Designing a minibinder against a GNAT family acetyltransferase

The target is an acetyltransferase of the GNAT family, whose members typically transfer an acetyl group from acetyl-CoA to a substrate.

Target sequence: MEVHISQIKNESAAAIIDLILPIQQIEFKVAITLSDQPDLLAIEEVYYQKGGSFWGATIDGKLVGTIAMIKFNDHEAAIRKMFVKKEYRGKELGIAQRLLENLITHCKSHGIDHLYLGTVPVLEAALRFYERNGFLKMEKSALPVQFPLMGGDSVFYQLELS

The site is mostly helical. Target residues A13, A14, I17, L21, L34, P38, L41, A42 and V46 offer nonpolar surface, N10, T33 and S35 are polar, and D18, E45 and K50 are charged. The binder is a 65-residue minibinder with three helices.

Starting binder sequence: MKEFTKKDQKKGDEKYKRFSKVIRKIAKSKGLTEEEAYIALGFKSKKDFKEFVKAAFRKLLEDQN

The two are predicted to dock like this:
Amino acid sequence: MEVHISQIKNESAAAIIDLILPIQQIEFKVAITLSDQPDLLAIEEVYYQKGGSFWGATIDGKLVGTIAMIKFNDHEAAIRKMFVKKEYRGKELGIAQRLLENLITHCKSHGIDHLYLGTVPVLEAALRFYERNGFLKMEKSALPVQFPLMGGDSVFYQLELS
Amino acid sequence: MKEFTKKDQKKGDEKYKRFSKVIRKIAKSKGLTEEEAYIALGFKSKKDFKEFVKAAFRKLLEDQN
Repeated sequence: MEVHISQIKNESAAAIIDLILPIQQIEFKVAITLSDQPDLLAIEEVYYQKGGSFWGATIDGKLVGTIAMIKFNDHEAAIRKMFVKKEYRGKELGIAQRLLENLITHCKSHGIDHLYLGTVPVLEAALRFYERNGFLKMEKSALPVQFPLMGGDSVFYQLELS
Repeated sequence: MKEFTKKDQKKGDEKYKRFSKVIRKIAKSKGLTEEEAYIALGFKSKKDFKEFVKAAFRKLLEDQN
């Protein structure tokens, strides 16, 4: 199986929603809907126009994973919308790892030297994934003032990019 | 104090068309009617979706300034 990673934009909105909502609602049983996430209908407006990006991983033309970032300072960005379809998780394909490494490379080439994220503790695999990749847990009160907080997030991580 | 112009109305109509097209694609992929898709995606009705699009468009205009 060949994994392809590329930037995705508004034309991919339906595919992005079809990937993300079932993971949130069915797998993790989070009470969230599209109406709570207008960014998924406006990828270019919310991410790209503000210095961010949105990436997709495809296999045979099918979207199986995402990662996004929002730049909130000249050198600082927040990771958002990190999802991989359950059937495509694991070390063999390494889709989450490939998405993260691609994003880090992009951030370094664009002058980003710090990454931040917030998440929820129920997503234990995500917590382990970030820690394996050198992210350090931090207190909410230590986040940069401009960090775009998402409601419901209670666990926070940072990564210094060399 | 910024007036809502004819240009802003046209941009809003085009975004509504785009968002509606996304809803219809999702409805087709899930085997739902459009009405069922609005409900499944967290809207009370088509009218509720229309108000959501208006609010999202207004917020996007504010964020671009």

Nothing here is measured in a lab: every structure is computed, and every effect is judged from those predictions. Each mutant is made from, and compared with, the best design so far, called the incumbent. Mutations always refer to the binder.

We begin with L41K and G42N, a pair predicted to diminish binding sharply. In the incumbent, binder L41 in helix 2 rests against target L34 and forms backbone hydrogen bonds with target L34 and S35. The backbone of G42, in the following loop, also bonds to target S35. The mutant has no reliable pose, so its contacts are unknown. Lysine may bring charge into a nonpolar patch, or the loop may need glycine's flexibility.

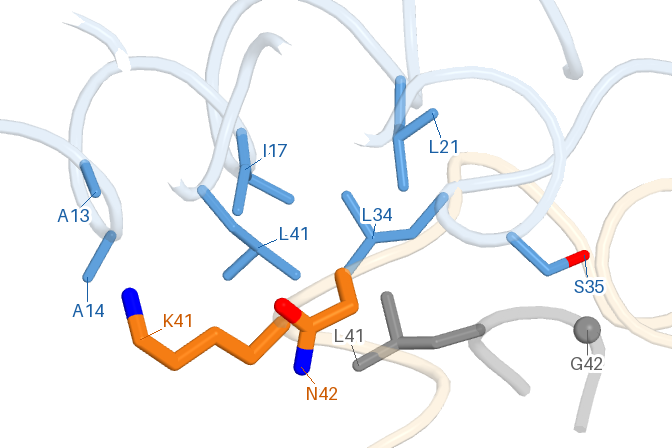
L41K and G42N laid onto the earlier pose near target L34 and S35, with old side chains gray, new ones orange and target residues blue. Dashes in these pictures mark polar contacts in a single prediction; the description keeps to bonds found in a majority of the models.

The single mutation L41F is predicted to destabilize the complex. Phenylalanine keeps the backbone bonds and the contact with target L34, reaches target I17 and L21, and adds a backbone bond to target T33. Elsewhere, binder S29 loses its hydrogen bond to target D18. The contacts do not clearly explain the result, and touching more residues need not mean fitting better.

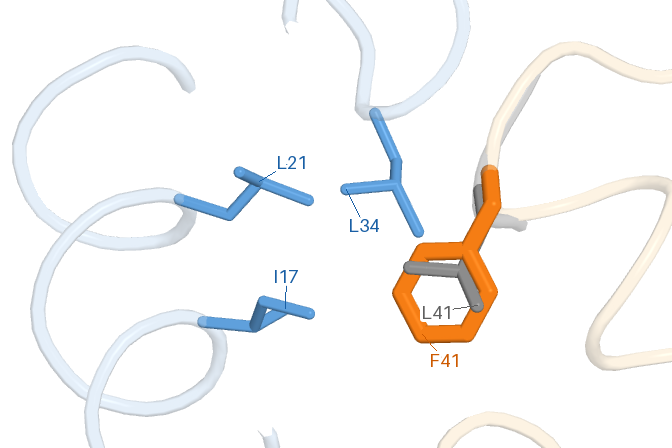
L41F beside target I17, L21 and L34.

With I26K, predicted binding falls steeply. Binder I26, in helix 1, lies against target A14 and I17, and the lysine mutant cannot be placed with confidence. Burying a charge is costly, so the likely lesson is that this patch needs a nonpolar partner.

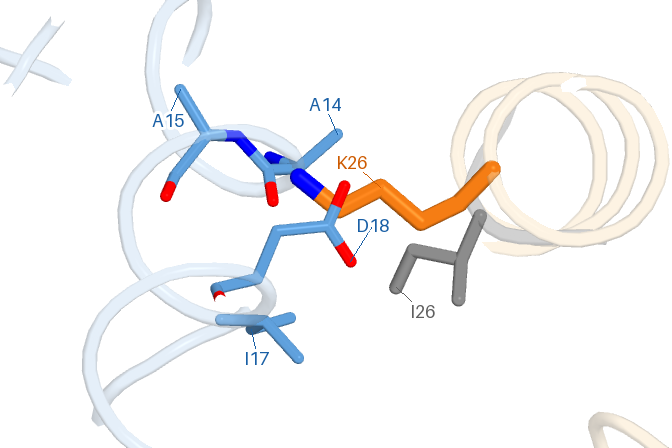
I26K laid onto the earlier pose near target A14, I17 and D18.

Together, G42Q and F52L are predicted to destabilize the complex severely. G42 supplies a backbone bond to target S35, while F52 in helix 3 covers target S35, P38 and L41. No dependable pose emerges. Glutamine could strain the loop and leucine could cover too little surface, but the pair cannot separate these possibilities.

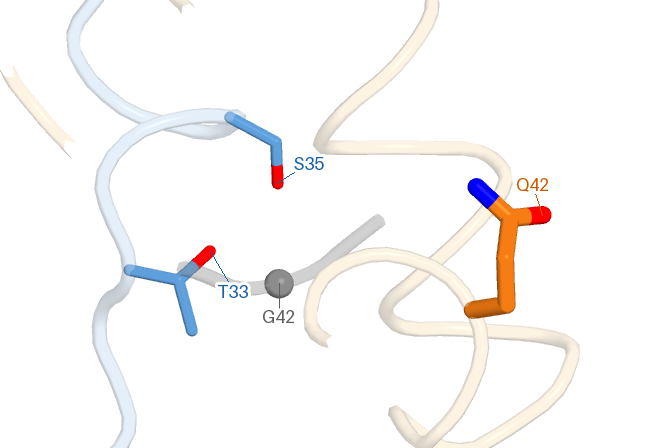
G42Q laid onto the earlier pose near target T33 and S35.

Next come V22F and K25I, which are predicted to diminish binding greatly. Binder V22 sits among target A13, A14 and L41, and K25 leans on target A14. The mutant's placement is uncertain. A ring may be too large for the space valine fills, although the change at position 25 could also matter.

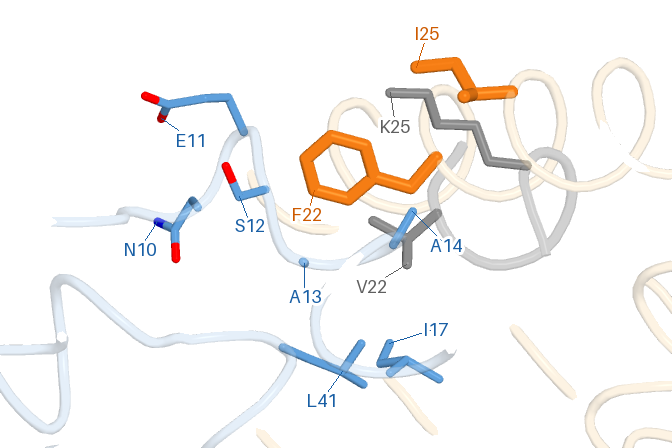
V22F and K25I near target A13, A14, I17 and L41.

For S29Y with L41P, the prediction is a large loss of stability in the complex, with no trustworthy pose. Tyrosine replaces the small serine that bonds to target D18. Proline lacks an amide hydrogen and tends to distort helices, so it may disturb the binder backbone where it meets target L34 and S35. Neither change is tested alone.

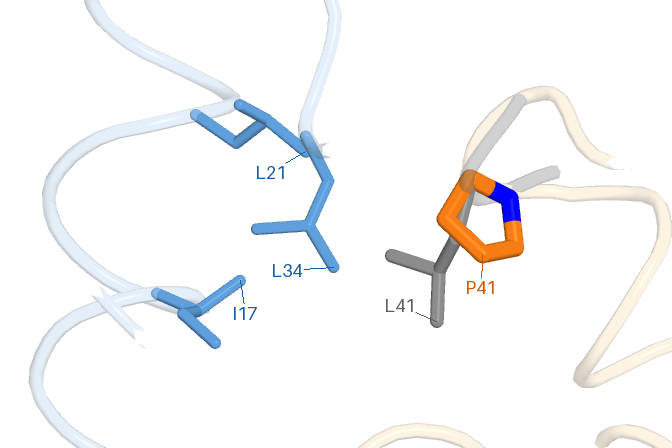
L41P near target I17, L21 and L34.

The combination of R18N and D63A is predicted to diminish binding heavily. Binder R18 forms a salt bridge with target E45 and a hydrogen bond to the backbone of target L41. Binder D63, in helix 3, pairs with target K50. The mutant's pose is unresolved, but both replacements are shorter and neutral, so the loss of charge pairing is a plausible cause.

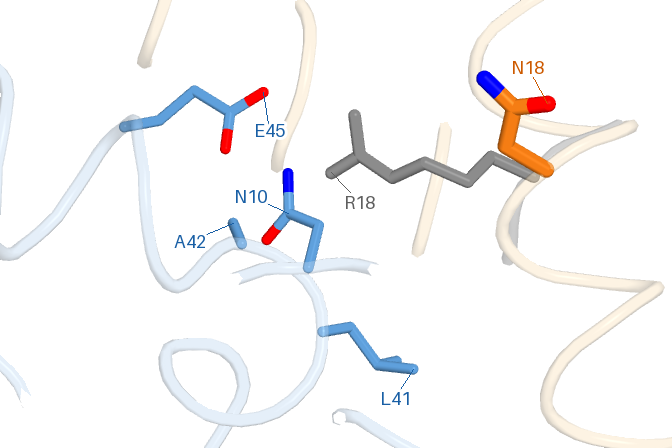
R18N near target N10, L41, A42 and E45.

A56F, in helix 3, is predicted to stabilize the complex greatly. Alanine only grazes target P38, whereas phenylalanine packs against both target P38 and A42. Binder F19 also gains contact with target A42, while F52 loses contact with target L41. The ring appears to cover nonpolar surface that a methyl group leaves open. This mutant becomes the incumbent.

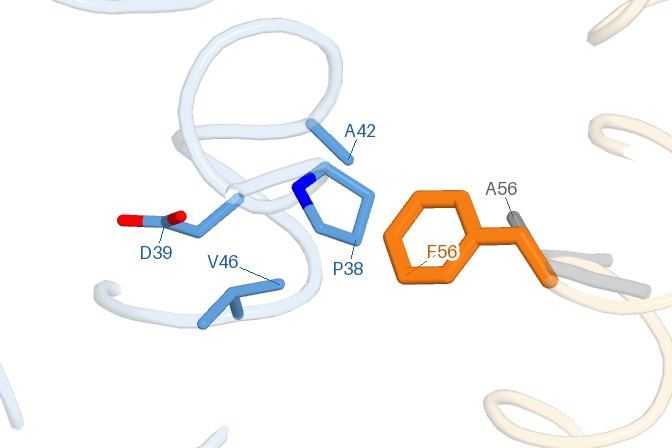
A56F beside target P38, D39, A42 and V46.

One helical turn away, F52S is predicted to diminish binding. The incumbent's F52 lies on target S35 and P38, but serine makes no lasting contact with the target. This single change suggests that the large nonpolar side chain contributes even with F56 nearby.

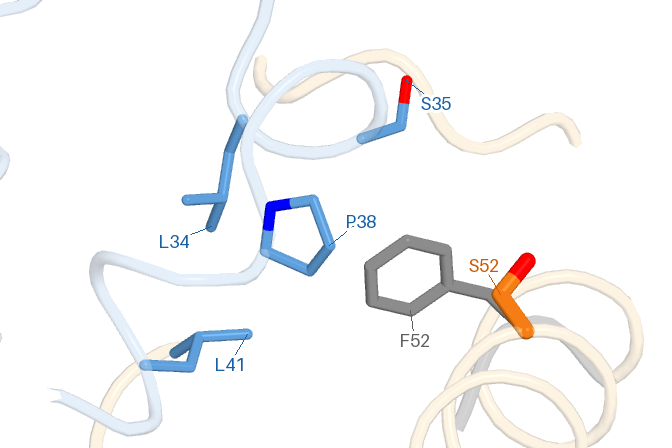
F52S near target L34, S35, P38 and L41.

K30H with V53T leaves predicted binding essentially unchanged. In the incumbent, binder K30 in helix 1 forms a salt bridge with target D18. Histidine makes a hydrogen bond there instead, and binder S29 loses its own bond to that aspartate. Neither valine nor threonine at position 53 holds a target contact. Target D18 seems to accept either kind of partner, and the incumbent stays.

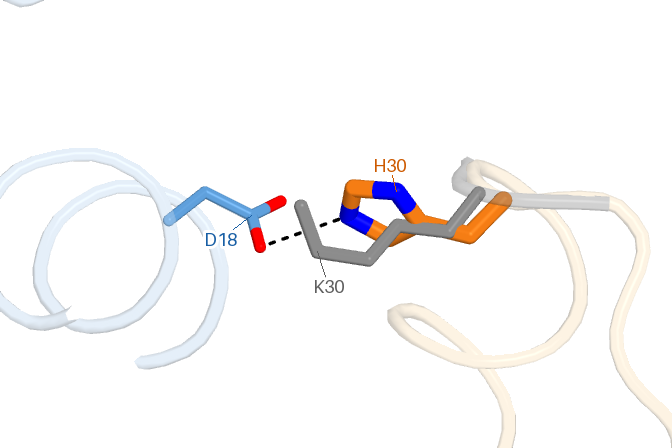
K30H beside target D18.

When K30H is paired with F43Y, the complex is predicted to be less stable. H30 again bonds to target D18 as S29 lets go, and the loop tyrosine rests on target S35, as phenylalanine does. Binder Q64 gains a hydrogen bond to target Q49, but F52 loses contact with target S35. The previous mutant casts suspicion on the tyrosine, which may disturb neighboring packing, though it is not isolated here.

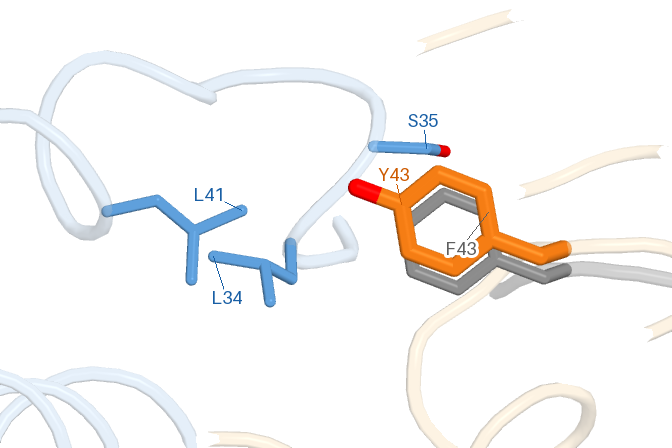
F43Y near target L34, S35 and L41.

A mutant carrying R18H and V22I is predicted to destabilize the complex substantially. Isoleucine keeps valine's contacts with target A13, A14 and L41. Histidine keeps arginine's contact with target N10, but loses both the salt bridge to target E45 and the bond to the backbone of target L41. Arginine's reach and charge probably matter, although crowding by isoleucine cannot be excluded.

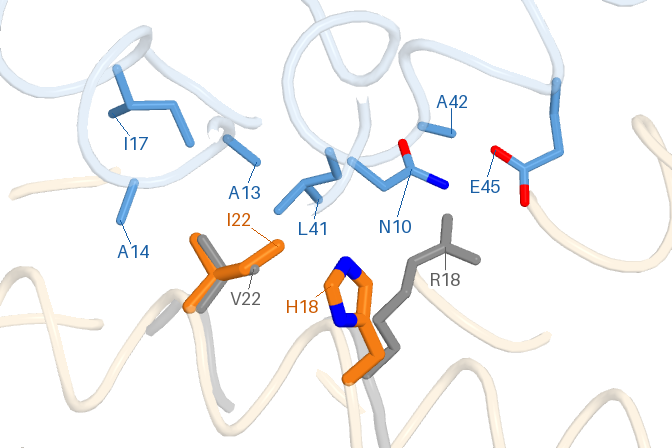
R18H and V22I near target N10, A13, A14, L41 and E45.

K15L and K30H together are predicted to boost binding. Binder K15, in helix 1, gives up its packing and salt bridge with target E45, which leucine only brushes. H30 again replaces the salt bridge to target D18 with a hydrogen bond, and the S29 bond disappears. Meanwhile, binder F52 regains target L41 and F56 reaches target V46. Better seating of these rings may outweigh the lost charge pairs. Since K30H brings no gain in its earlier pairings, K15L is the likelier contributor, but it is never tested alone. Both mutations join A56F in the new incumbent.

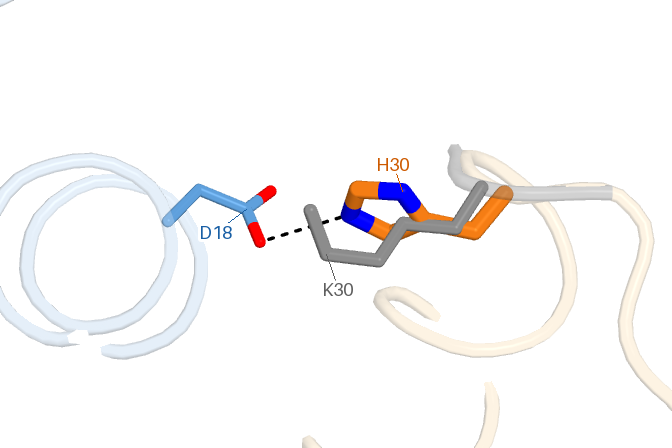
K30H beside target D18.

Adding A40E and F43Y is predicted to have little effect on binding. Binder A40, in helix 2, has no persistent target contact, and glutamate merely skims target T33. Tyrosine keeps the contact with target S35 but loses the one F43 now makes with target L34, and binder F52 loses target L41. Tyrosine is therefore tolerated in this combination, but the incumbent is retained.

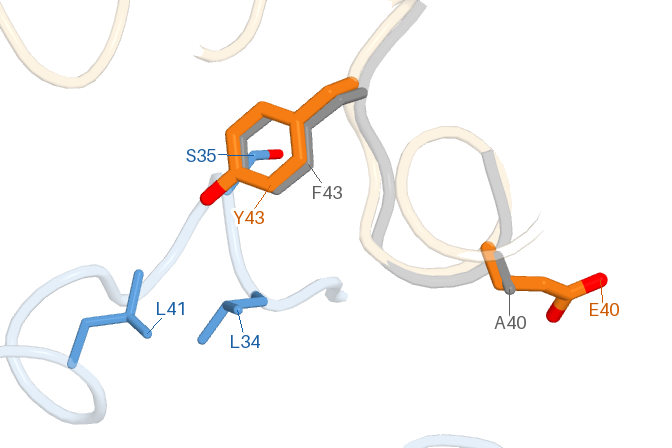
A40E and F43Y with target L34, S35 and L41.

H30Y plus G42L is predicted to diminish binding drastically. The incumbent uses these positions for hydrogen bonds to target D18 and S35, and the mutant has no credible pose. Every replacement of G42 so far shares this result, suggesting a tight space or a backbone shape that favors glycine. Each comes with another mutation, however, so this remains an inference.

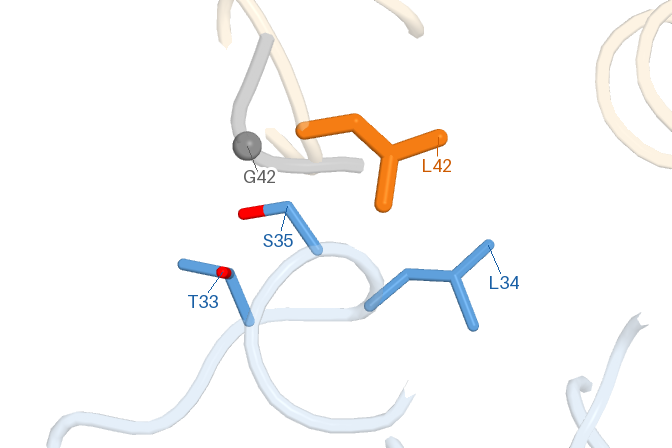
G42L near target T33, L34 and S35.

For E14A, the predicted stability of the complex stays about level. This helix 1 position makes no steady target contact as either glutamate or alanine, which probably explains why its charge is dispensable. The mutation is not carried forward.

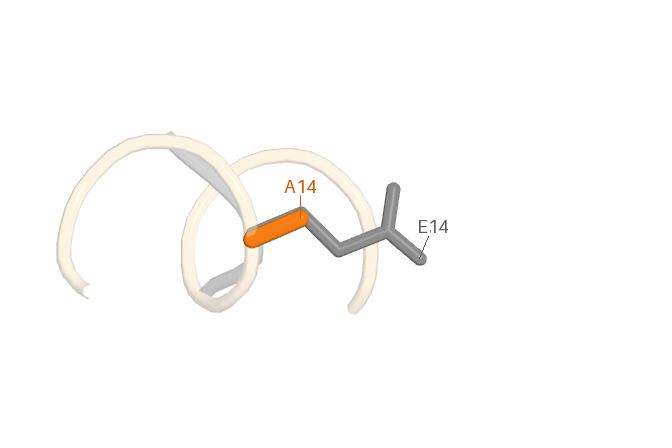
E14A, with no target residue close enough to draw.

L15R and F19Q are jointly predicted to destabilize the complex strongly. Arginine, like leucine, hardly reaches target E45. Binder F19 packs against target L41 and A42, whereas glutamine loses A42, keeps L41 and bonds to its backbone. Elsewhere, binder S29 regains target D18, F49 meets target L41 and F57 meets target A42, while F52 loses target L41. These new contacts apparently cannot make up for removing an aromatic ring from nonpolar surface, though L15R may share the blame.

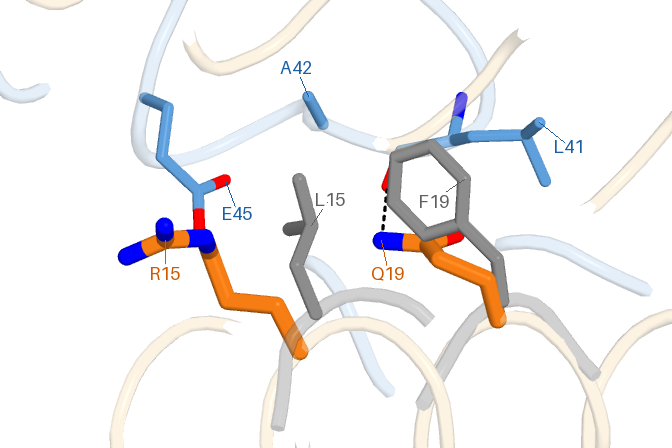
L15R and F19Q near target L41, A42 and E45.

With F4L, predicted binding hardly moves. Neither side chain in this loop near the binder's N terminus stays in touch with the target, so little effect is expected. The incumbent stands.

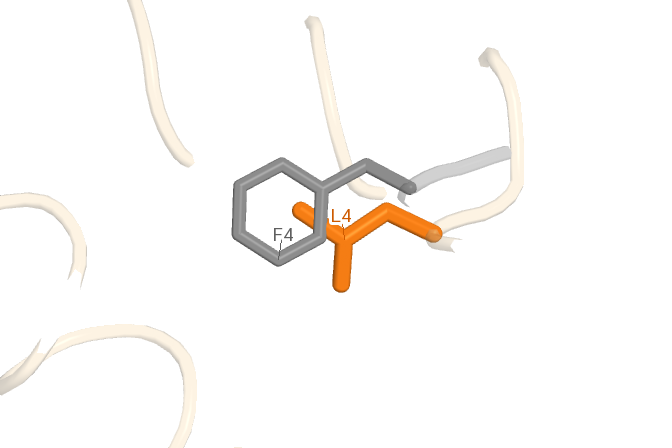
F4L, with no target residue near enough to show.

The best design overall carries K15L, K30H and A56F. Its interface is modelled with confidence, and it is predicted to bind far better than the starting design.

Final binder sequence: MKEFTKKDQKKGDELYKRFSKVIRKIAKSHGLTEEEAYIALGFKSKKDFKEFVKAFFRKLLEDQN

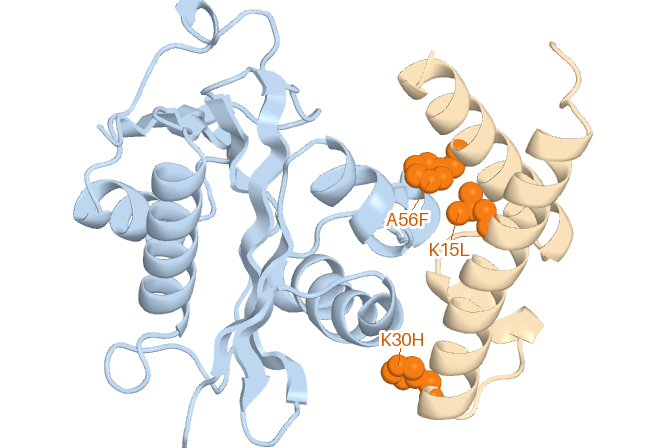
The final complex, with the target pale blue, the binder pale orange and the side chains that differ from the start as orange spheres.

For this target, the predictions favor well-fitted nonpolar packing with a few polar anchors. The clearest evidence comes from single mutations: phenylalanine at binder position 56 over target P38, A42 and V46, phenylalanine at 52 over target S35, P38 and L41, isoleucine at 26 against target A14 and I17, and leucine at 41 against target L34.

Paired mutations support, less firmly, keeping binder F19 against target L41 and A42, a compact V22 beside target A13 and A14, the long, positive R18 for target E45 and the backbone of target L41, and G42 beside target S35. Binder F43 and L60 add packing on target L34 and S35 and on target E45, respectively. Target D18 accepts lysine or histidine at binder position 30, and binder position 15 needs no salt bridge.

The predictions argue against charge at binder position 26, a small polar residue at 52 and extra bulk at 41. More tentatively, they discourage shortening R18, enlarging V22, making position 19 polar or replacing G42. Added contacts alone do not ensure stronger predicted binding; the largest gain comes from an aromatic ring where alanine leaves nonpolar target surface uncovered.